# Designing a nanobody against a YolD-like protein

The target, a YolD-like family protein from Paracholeplasma, has this sequence: MSKYVDRGIIKWSPFDGLAGFNDMFTELRNRLTRMDKPILLDDRLEELDLALQNASENNQQVLIEYYYDGHVRYTEGTILKIDRIHHRILMDTKQTLGIEDILNIHEIQAE

The starting binder is a nanobody with this sequence: QVQLQESGGGLVQPGGSLRLSCAASGTSSRSYLMGWYRQAPGKERELVASITLGGSADYAESVEGRFTISRDNVKNTLYLQMNSLKPEDTAMYYCRDVIRNSWGQGTQVTVSS

Predicted complex (target, then binder):
Amino acid sequence: MSKYVDRGIIKWSPFDGLAGFNDMFTELRNRLTRMDKPILLDDRLEELDLALQNASENNQQVLIEYYYDGHVRYTEGTILKIDRIHHRILMDTKQTLGIEDILNIHEIQAE
Amino acid sequence: QVQLQESGGGLVQPGGSLRLSCAASGTSSRSYLMGWYRQAPGKERELVASITLGGSADYAESVEGRFTISRDNVKNTLYLQMNSLKPEDTAMYYCRDVIRNSWGQGTQVTVSS
């Protein structure tokens, strides 16, 4: 077997002080909690596509669950545009998300 | 309707700690995503931390490493442990059930010498 270098090992810098120490802990936690991208079945992908289209057409406030850099993230807003040629959406916050990275969408209830 | 009630705010010196609590009542169903938000005078309300029903947490960059969000799904209570507090953490802190879009009344946190 070839020897594997474990990317989870953290090297402490003696110069970072307390602020640098907190940054190091945050980076370690992010590396230790990384997960592979969830795989969605075809029926689920079709349901998501329909939900995205409906939310965009109705200007619904939504919470979008998406995969980014080893983690599941959340963003909320309305969908301004669905770009099916480039397979991404544009949120009212100017954030763009790849459709393939979207895991779930929820309608946020009106106040 | 879900009702949210925060507690645990107060006055603390820089470097100190506080633990905020948020009790949910008025519904039996557990919230999919809960969050802590804060609003300082003259600023927009911002997300501080969020946590899913399954315990997966996310943090604003400004508080990561210092704050810890947690939830007790049996008691329907949300917590925010705040360590190494700085004057810029001074704000009204709100609990939110994100999907239901329900907000608490807020608890004041003041970090001052």

The site centres on the target's strands, where Leu63, Tyr74 and His106 offer packing surfaces among the charged Glu65, Arg73 and Glu76. It continues into a loop at Ile108 and Gln109. Numbering is sequential along each chain and follows no antibody scheme. However reasonable they look, all structures and binding effects here are computed, not measured.

At the start, the binder's CDR1 loop sets Tyr32 and Leu33 against the strands, while Thr52 in CDR2 rests on target Tyr74. From CDR3, Arg96 pairs with target Glu76, Val98 and Ile99 lean on target Leu63, and Ile99 and Asn101 hydrogen-bond to the backbone of target Gln109.

## L33M+Y59N+R100K+N101I

What happens when all three CDRs change together? The mutant badly underperforms the starting design in silico, with no reliable placement on the target. Isoleucine cannot make the side-chain hydrogen bond that Asn101 offers target Gln109, which is one possible cause among four substitutions.

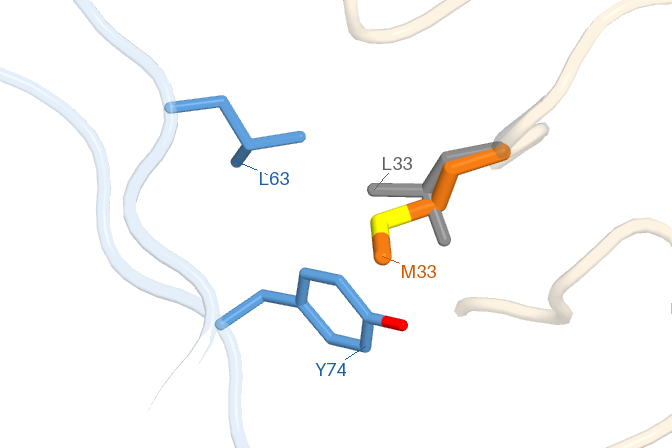
L33M on the earlier pose, with the old side chain gray, the new one orange, and target Leu63 and Tyr74 blue. The close-ups each come from a single predicted structure, whose polar contacts are dashed; a bond that most other predictions lack is treated as absent in the text.

## Y59G

Does removing this CDR2 side chain matter? The substitution is predicted to be harmless but no help, so the starting design stays. Tyr59 has no steady partner, and glycine only grazes target Ile9 in a shifted pose, suggesting that the ring contributes little.

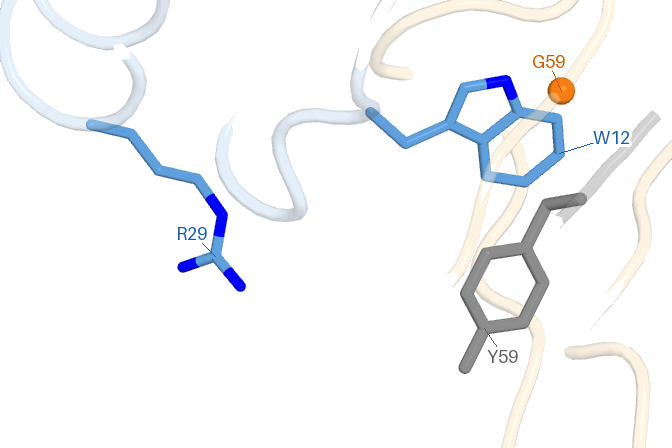
Y59G, shown with target Trp12 and Arg29.

## L33M

How does methionine at CDR1 position 33 fare alone? It outperforms leucine in silico, and the mutant becomes the best design so far. Both residues lie against target Leu63 and Tyr74, but the pose shifts, bringing binder Tyr32 onto Leu63 as binder Val98 leaves it. The flexible, unbranched chain may let CDR1 settle more snugly.

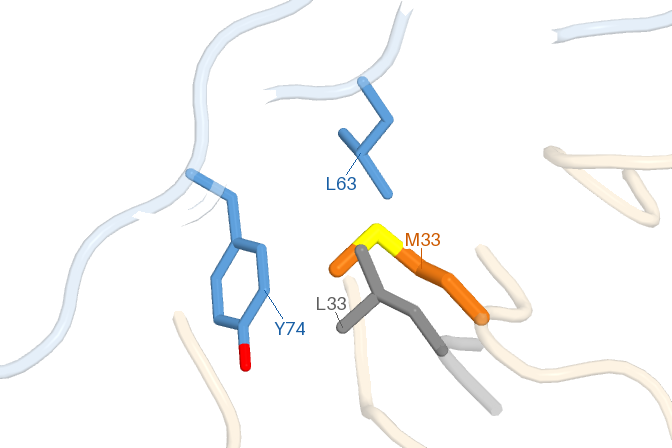
L33M beside target Leu63 and Tyr74.

## T52D

What does a negative charge do at CDR2 position 52? It is predicted to be harmful, and threonine stays. The binder adopts a different pose, trading the contact with target Tyr74 for a salt bridge to target Arg84. A new charge pair apparently need not repay the loss of the old arrangement.

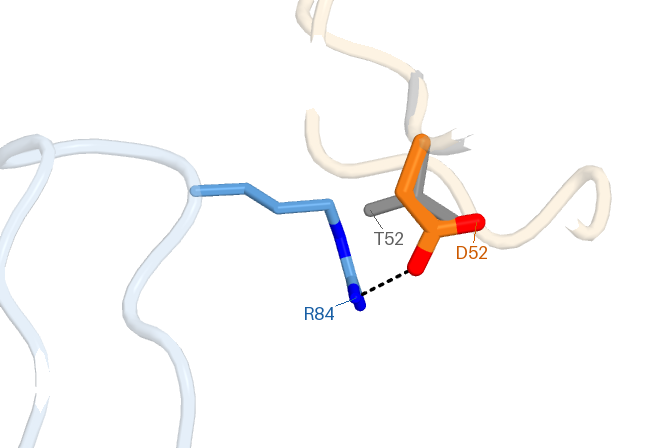
T52D near target Arg84, with the old binder laid onto the new pose.

## Y32R+T52W+I99M+R100M

How do a charged position 32, a bulkier 52 and two CDR3 methionines combine? The prediction is severe harm, with no dependable pose. Arginine replaces a ring that touches target Leu63, Tyr74 and His106, and tryptophan may crowd Tyr74, though neither effect is isolated.

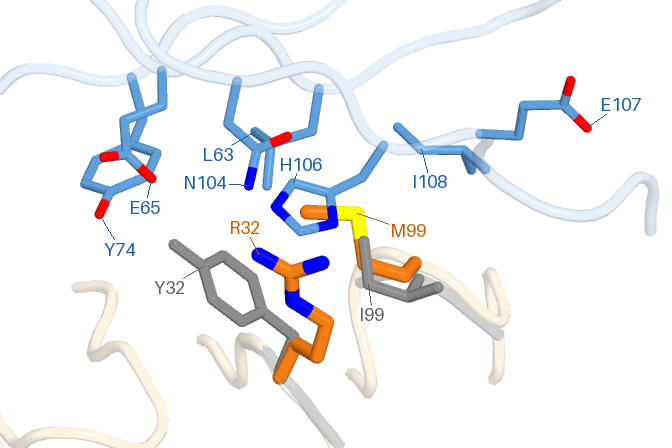
I99M and Y32R on the earlier pose, near target Leu63, Glu65, Tyr74 and His106.

## T52N+R96S+I99A+R100K

What if CDR3 side chains shrink while Thr52 becomes asparagine? This mutant underperforms by a wide margin in silico and cannot be placed with confidence. Serine cannot form the salt bridge to target Glu76, and alanine offers little to cover target Leu63 and His106. Either loss could contribute.

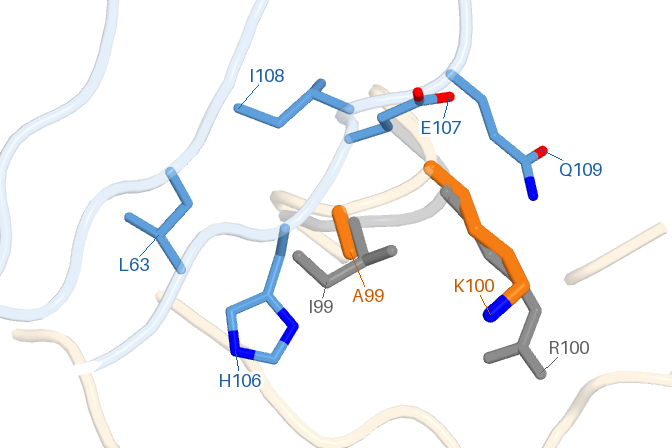
I99A and R100K on the earlier pose, near target Leu63, His106 and Gln109.

## Y32N+M33Q+R96W+R100M

Do amides in CDR1 go with hydrophobic replacements for the CDR3 arginines? Together they are predicted to be very harmful, leaving the pose uncertain. The swap seems to reverse what the target needs, offering polar groups to its greasy Leu63 and an uncharged ring to its Glu76.

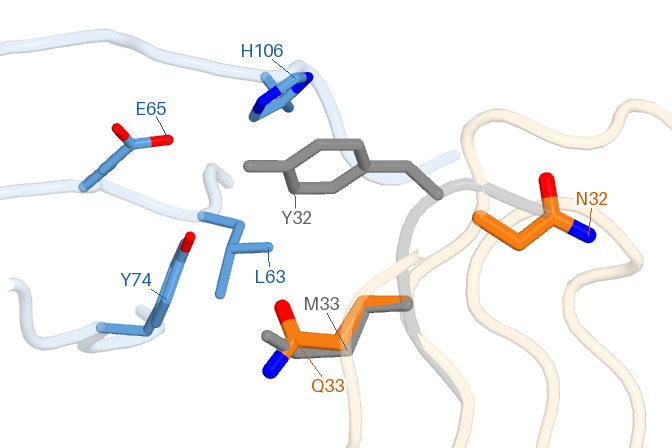
Y32N and M33Q on the earlier pose, with target Leu63, Glu65, Tyr74 and His106.

## M33L+S56N+D58N+V98M

What follows when leucine returns alongside two CDR2 asparagines and Met98? In silico the mutant greatly underperforms, and no convincing pose emerges. It undoes the helpful Met33, but binder Ser56 and Asp58 have no steady contacts to lose, and Val98 only brushes target Glu76 and Ile108. The contacts do not explain so large a drop.

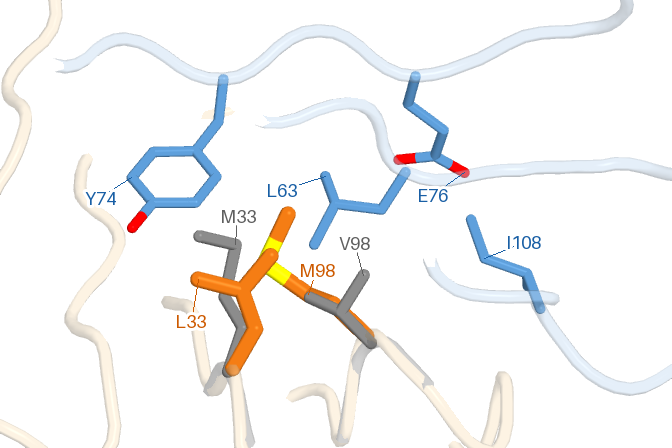
M33L and V98M on the earlier pose, with target Leu63, Tyr74, Glu76 and Ile108.

## S56R+A57P+V98I+I99L

How does a remodelled CDR2 work with conservative changes in CDR3? The set is predicted to be neutral and is not carried forward. In a shifted pose, binder Arg56 meets target Val72, Ile98 reaches target Leu63, and Asp58 pairs with target Arg73. Leu99 keeps isoleucine's contacts, while Pro57 has no steady partner. Extra contacts alone do not ensure a better prediction.

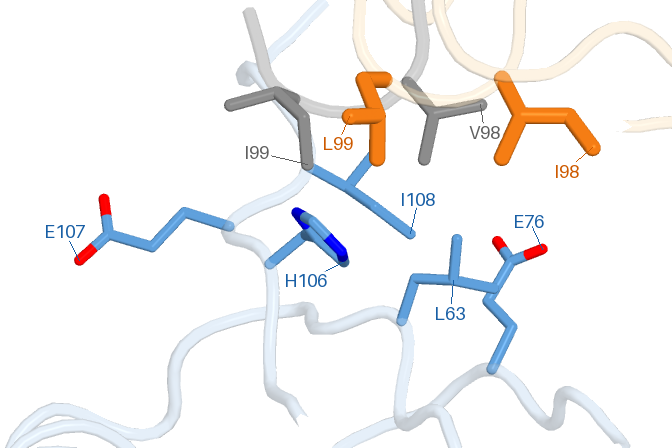
I99L and V98I near target Leu63, Glu76, His106 and Ile108.

## R100S

Does CDR3 need arginine at position 100? Serine is predicted to be harmless, though it brings no gain and is not kept. Either residue merely skims target Gln109, so length and charge seem to matter little here.

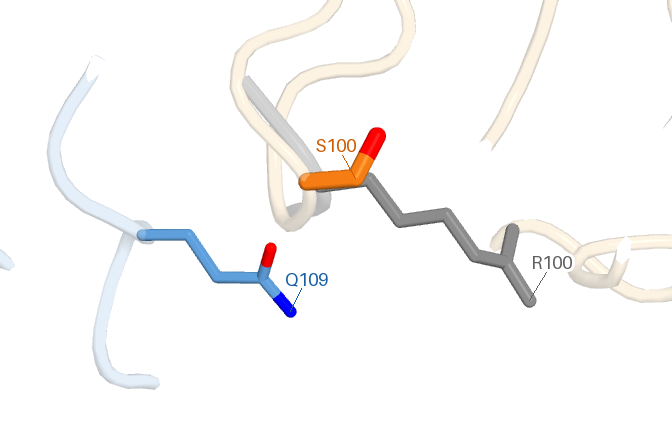
R100S near target Gln109, with the old binder laid onto the new pose.

## N101M

What about methionine one position along? This substitution is predicted to be highly harmful, and the pose becomes unreliable. Binder Asn101 rests against target Ile108 and Glu111 and hydrogen-bonds to the backbone of target Gln109. Methionine can pack but has no amide, which points to that bond as an anchor.

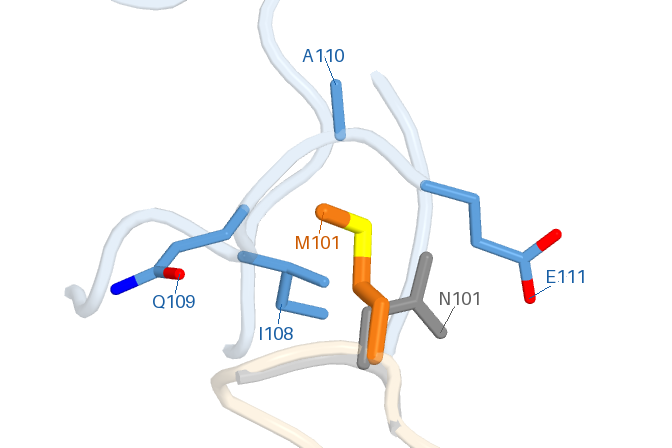
N101M on the earlier pose, beside target Ile108, Gln109, Ala110 and Glu111.

## I99L

Does moving a side-chain branch in CDR3 make a difference? Leucine outperforms isoleucine in silico and joins Met33 in the best design so far. It keeps the packing against target Leu63 and His106 and the backbone-to-backbone hydrogen bond with target Gln109. Its shape may fit better, but the unchanged contacts do not show why.

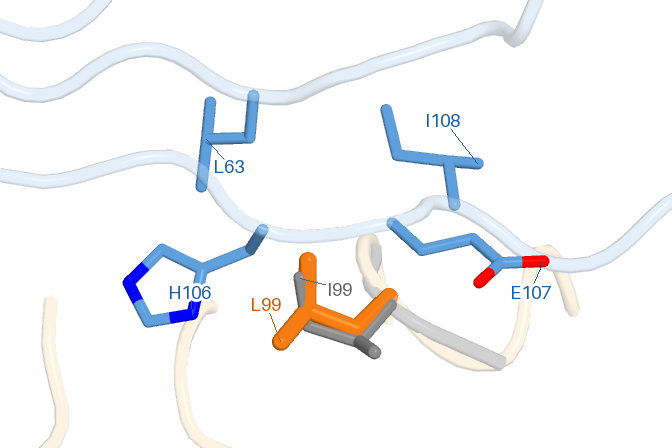
I99L beside target Leu63, His106, Glu107 and Ile108.

## R30K+M33L+L99I+R100S

What if positions 33 and 99 revert while two arginines are replaced? The mutant underperforms the best design so far in silico. Position 33 loses target Tyr74, and binder Tyr32 loses its packing on target Leu63 and its hydrogen bonds to target Glu65 and Tyr74. Binder Val98 gains target Ile108, apparently too little to compensate. The reversions are the likeliest causes, since each undoes a predicted gain.

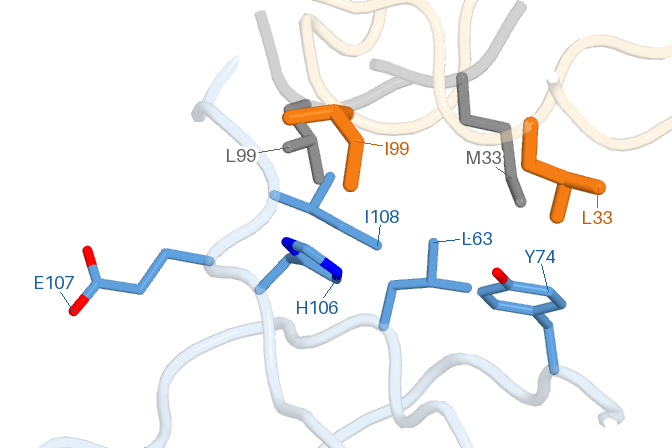
L99I and M33L near target Leu63, Tyr74 and His106.

## N101Y

Can tyrosine stand in for the CDR3 asparagine? It underperforms drastically in silico, without a trustworthy pose. Tyrosine can donate a hydrogen bond, but its hydroxyl sits at the far end of a large ring, probably misplaced for the backbone of target Gln109. As with methionine, the compact amide seems hard to replace.

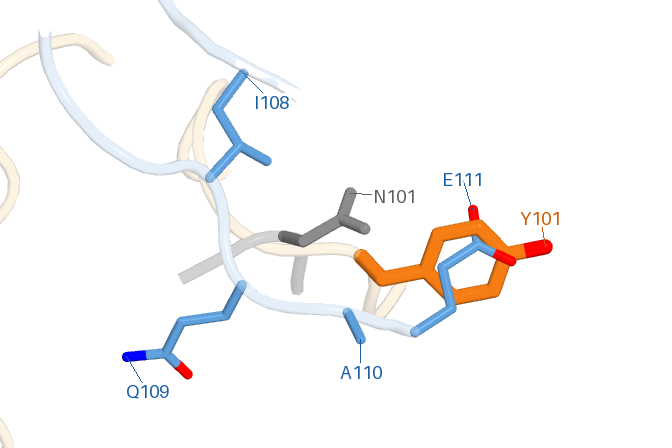
N101Y on the earlier pose, beside target Ile108, Gln109, Ala110 and Glu111.

## R96K

Is one positive residue as good as another at CDR3 position 96? Lysine is predicted to be strongly harmful. The salt bridge to target Glu76 survives in a shifted pose, so the contacts alone do not explain the result. Arginine's longer reach and flat guanidinium group may hold a geometry that lysine cannot.

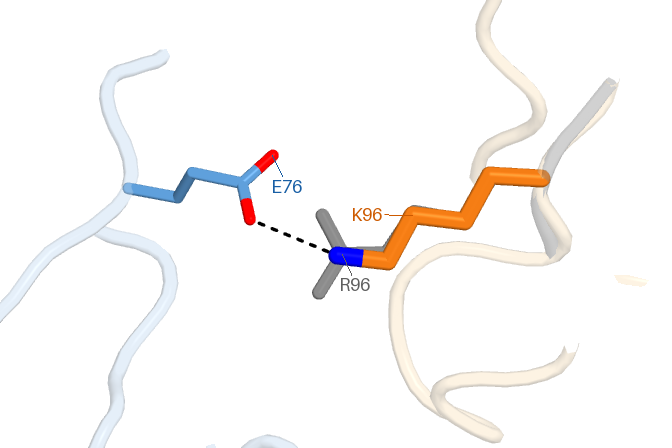
R96K near target Glu76, with the old binder laid onto the new pose.

## S29E+R30P+S31A+V98I

What comes of rewriting part of CDR1 and enlarging Val98? The combination is predicted to be helpful, and all four substitutions enter the best design so far. Where valine only brushes target Glu76 and Ile108, Ile98 sits against target Leu63. Binder positions 29 to 31 make no steady contact before or after, though proline may stiffen the loop. No single substitution can take the credit, and V98I also appears in an earlier, neutral mutant.

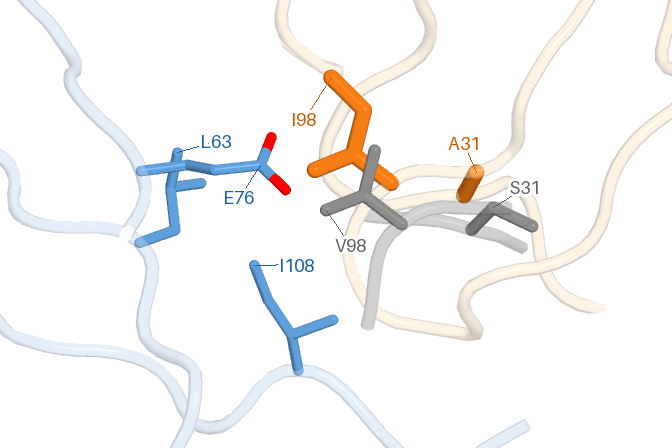
V98I and S31A, shown with target Leu63, Glu76 and Ile108.

## Y32W+T52W+R96K+R100L

How do two tryptophans fare alongside Lys96 and Leu100? The mutant heavily underperforms in silico and has no credible placement. R96K is already predicted to be harmful alone, and the larger rings may add crowding around target Leu63, Tyr74 and His106.

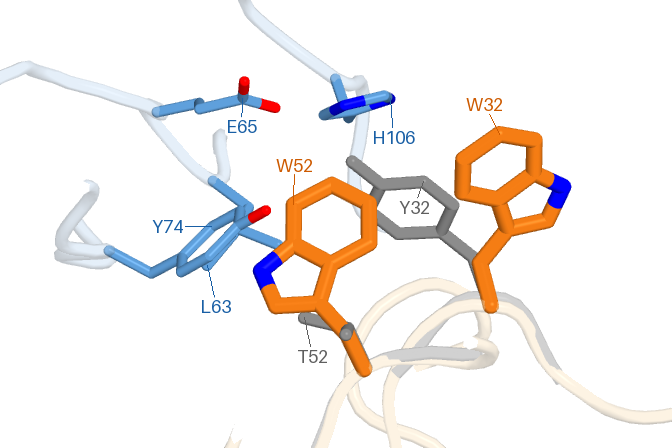
Y32W and T52W on the earlier pose, with target Leu63, Glu65, Tyr74 and His106.

## Y32I

Would an aliphatic side chain suit CDR1 position 32? Isoleucine is predicted to be very harmful. Tyr32 lies against target Leu63 and His106 and hydrogen-bonds to target Glu65 and His106, whereas Ile32 holds no steady contact in the shifted pose. Hydrophobicity seems insufficient without the ring's reach and its hydroxyl.

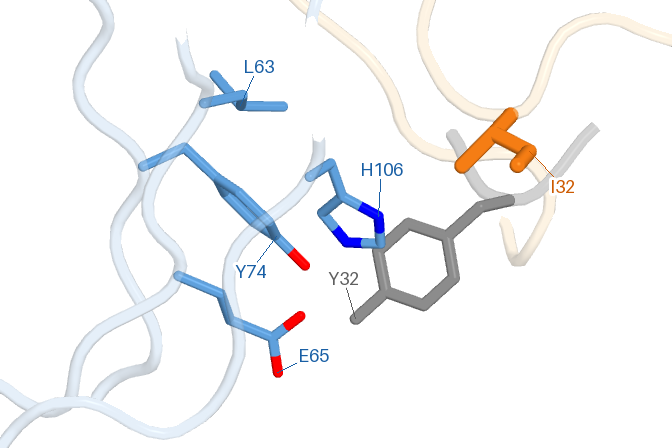
Y32I near target Leu63, Glu65, Tyr74 and His106.

## M33D+R96V+I98Y+R100H

What does an acid at position 33 do alongside three CDR3 changes? The mutant underperforms sharply in silico, with its pose unresolved. Aspartate would put charge against target Leu63 and Tyr74, valine cannot pair with target Glu76, and tyrosine may be too large at 98. Their shares of the harm cannot be separated.

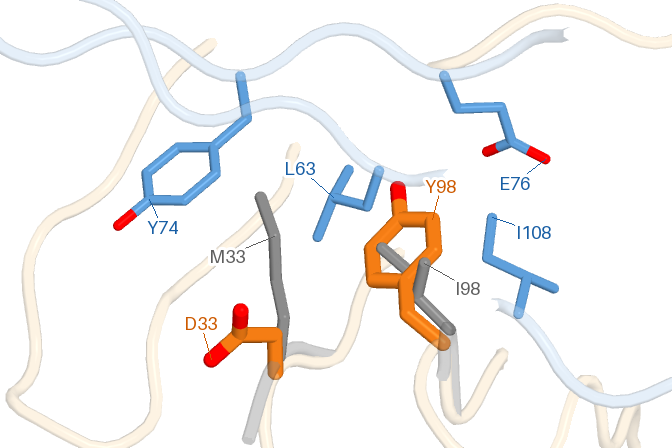
M33D and I98Y on the earlier pose, with target Leu63, Tyr74, Glu76 and Ile108.

## The final design

The best design overall carries S29E+R30P+S31A+L33M+V98I+I99L. It far outperforms the start in silico, and its interface is predicted with confidence.

Its sequence is: QVQLQESGGGLVQPGGSLRLSCAASGTSEPAYMMGWYRQAPGKERELVASITLGGSADYAESVEGRFTISRDNVKNTLYLQMNSLKPEDTAMYYCRDILRNSWGQGTQVTVSS

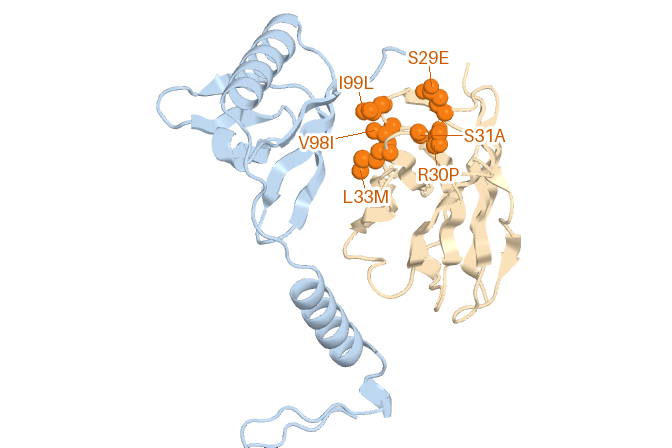
The final complex, with the target pale blue, the binder pale orange, and side chains that differ from the start as orange spheres.

## What this target wants from a binder

The predictions favor a hydrophobic cluster around target Leu63, built from binder Tyr32, Met33, Ile98 and Leu99 and extending onto target Tyr74 and His106. Shape appears to matter, since methionine at 33 and leucine at 99 each help alone in silico. Ile98 has support only as part of a group.

Around this cluster, they favor specific polar partners: tyrosine at 32 for target Glu65 and His106, arginine at 96 for target Glu76, and asparagine at 101 for the backbone of target Gln109, which also bonds to the backbone of binder Leu99. The small Thr52 suits target Tyr74, and binder Asp58 pairs with target Arg73, although that pair is never tested alone. Binder positions 59 and 100 appear more forgiving.

The predictions argue against aspartate at 52, isoleucine at 32, bulky replacements at 101, and even the seemingly mild lysine at 96. They favor refining the hydrophobic fit while leaving binder Tyr32, Arg96 and Asn101 in place.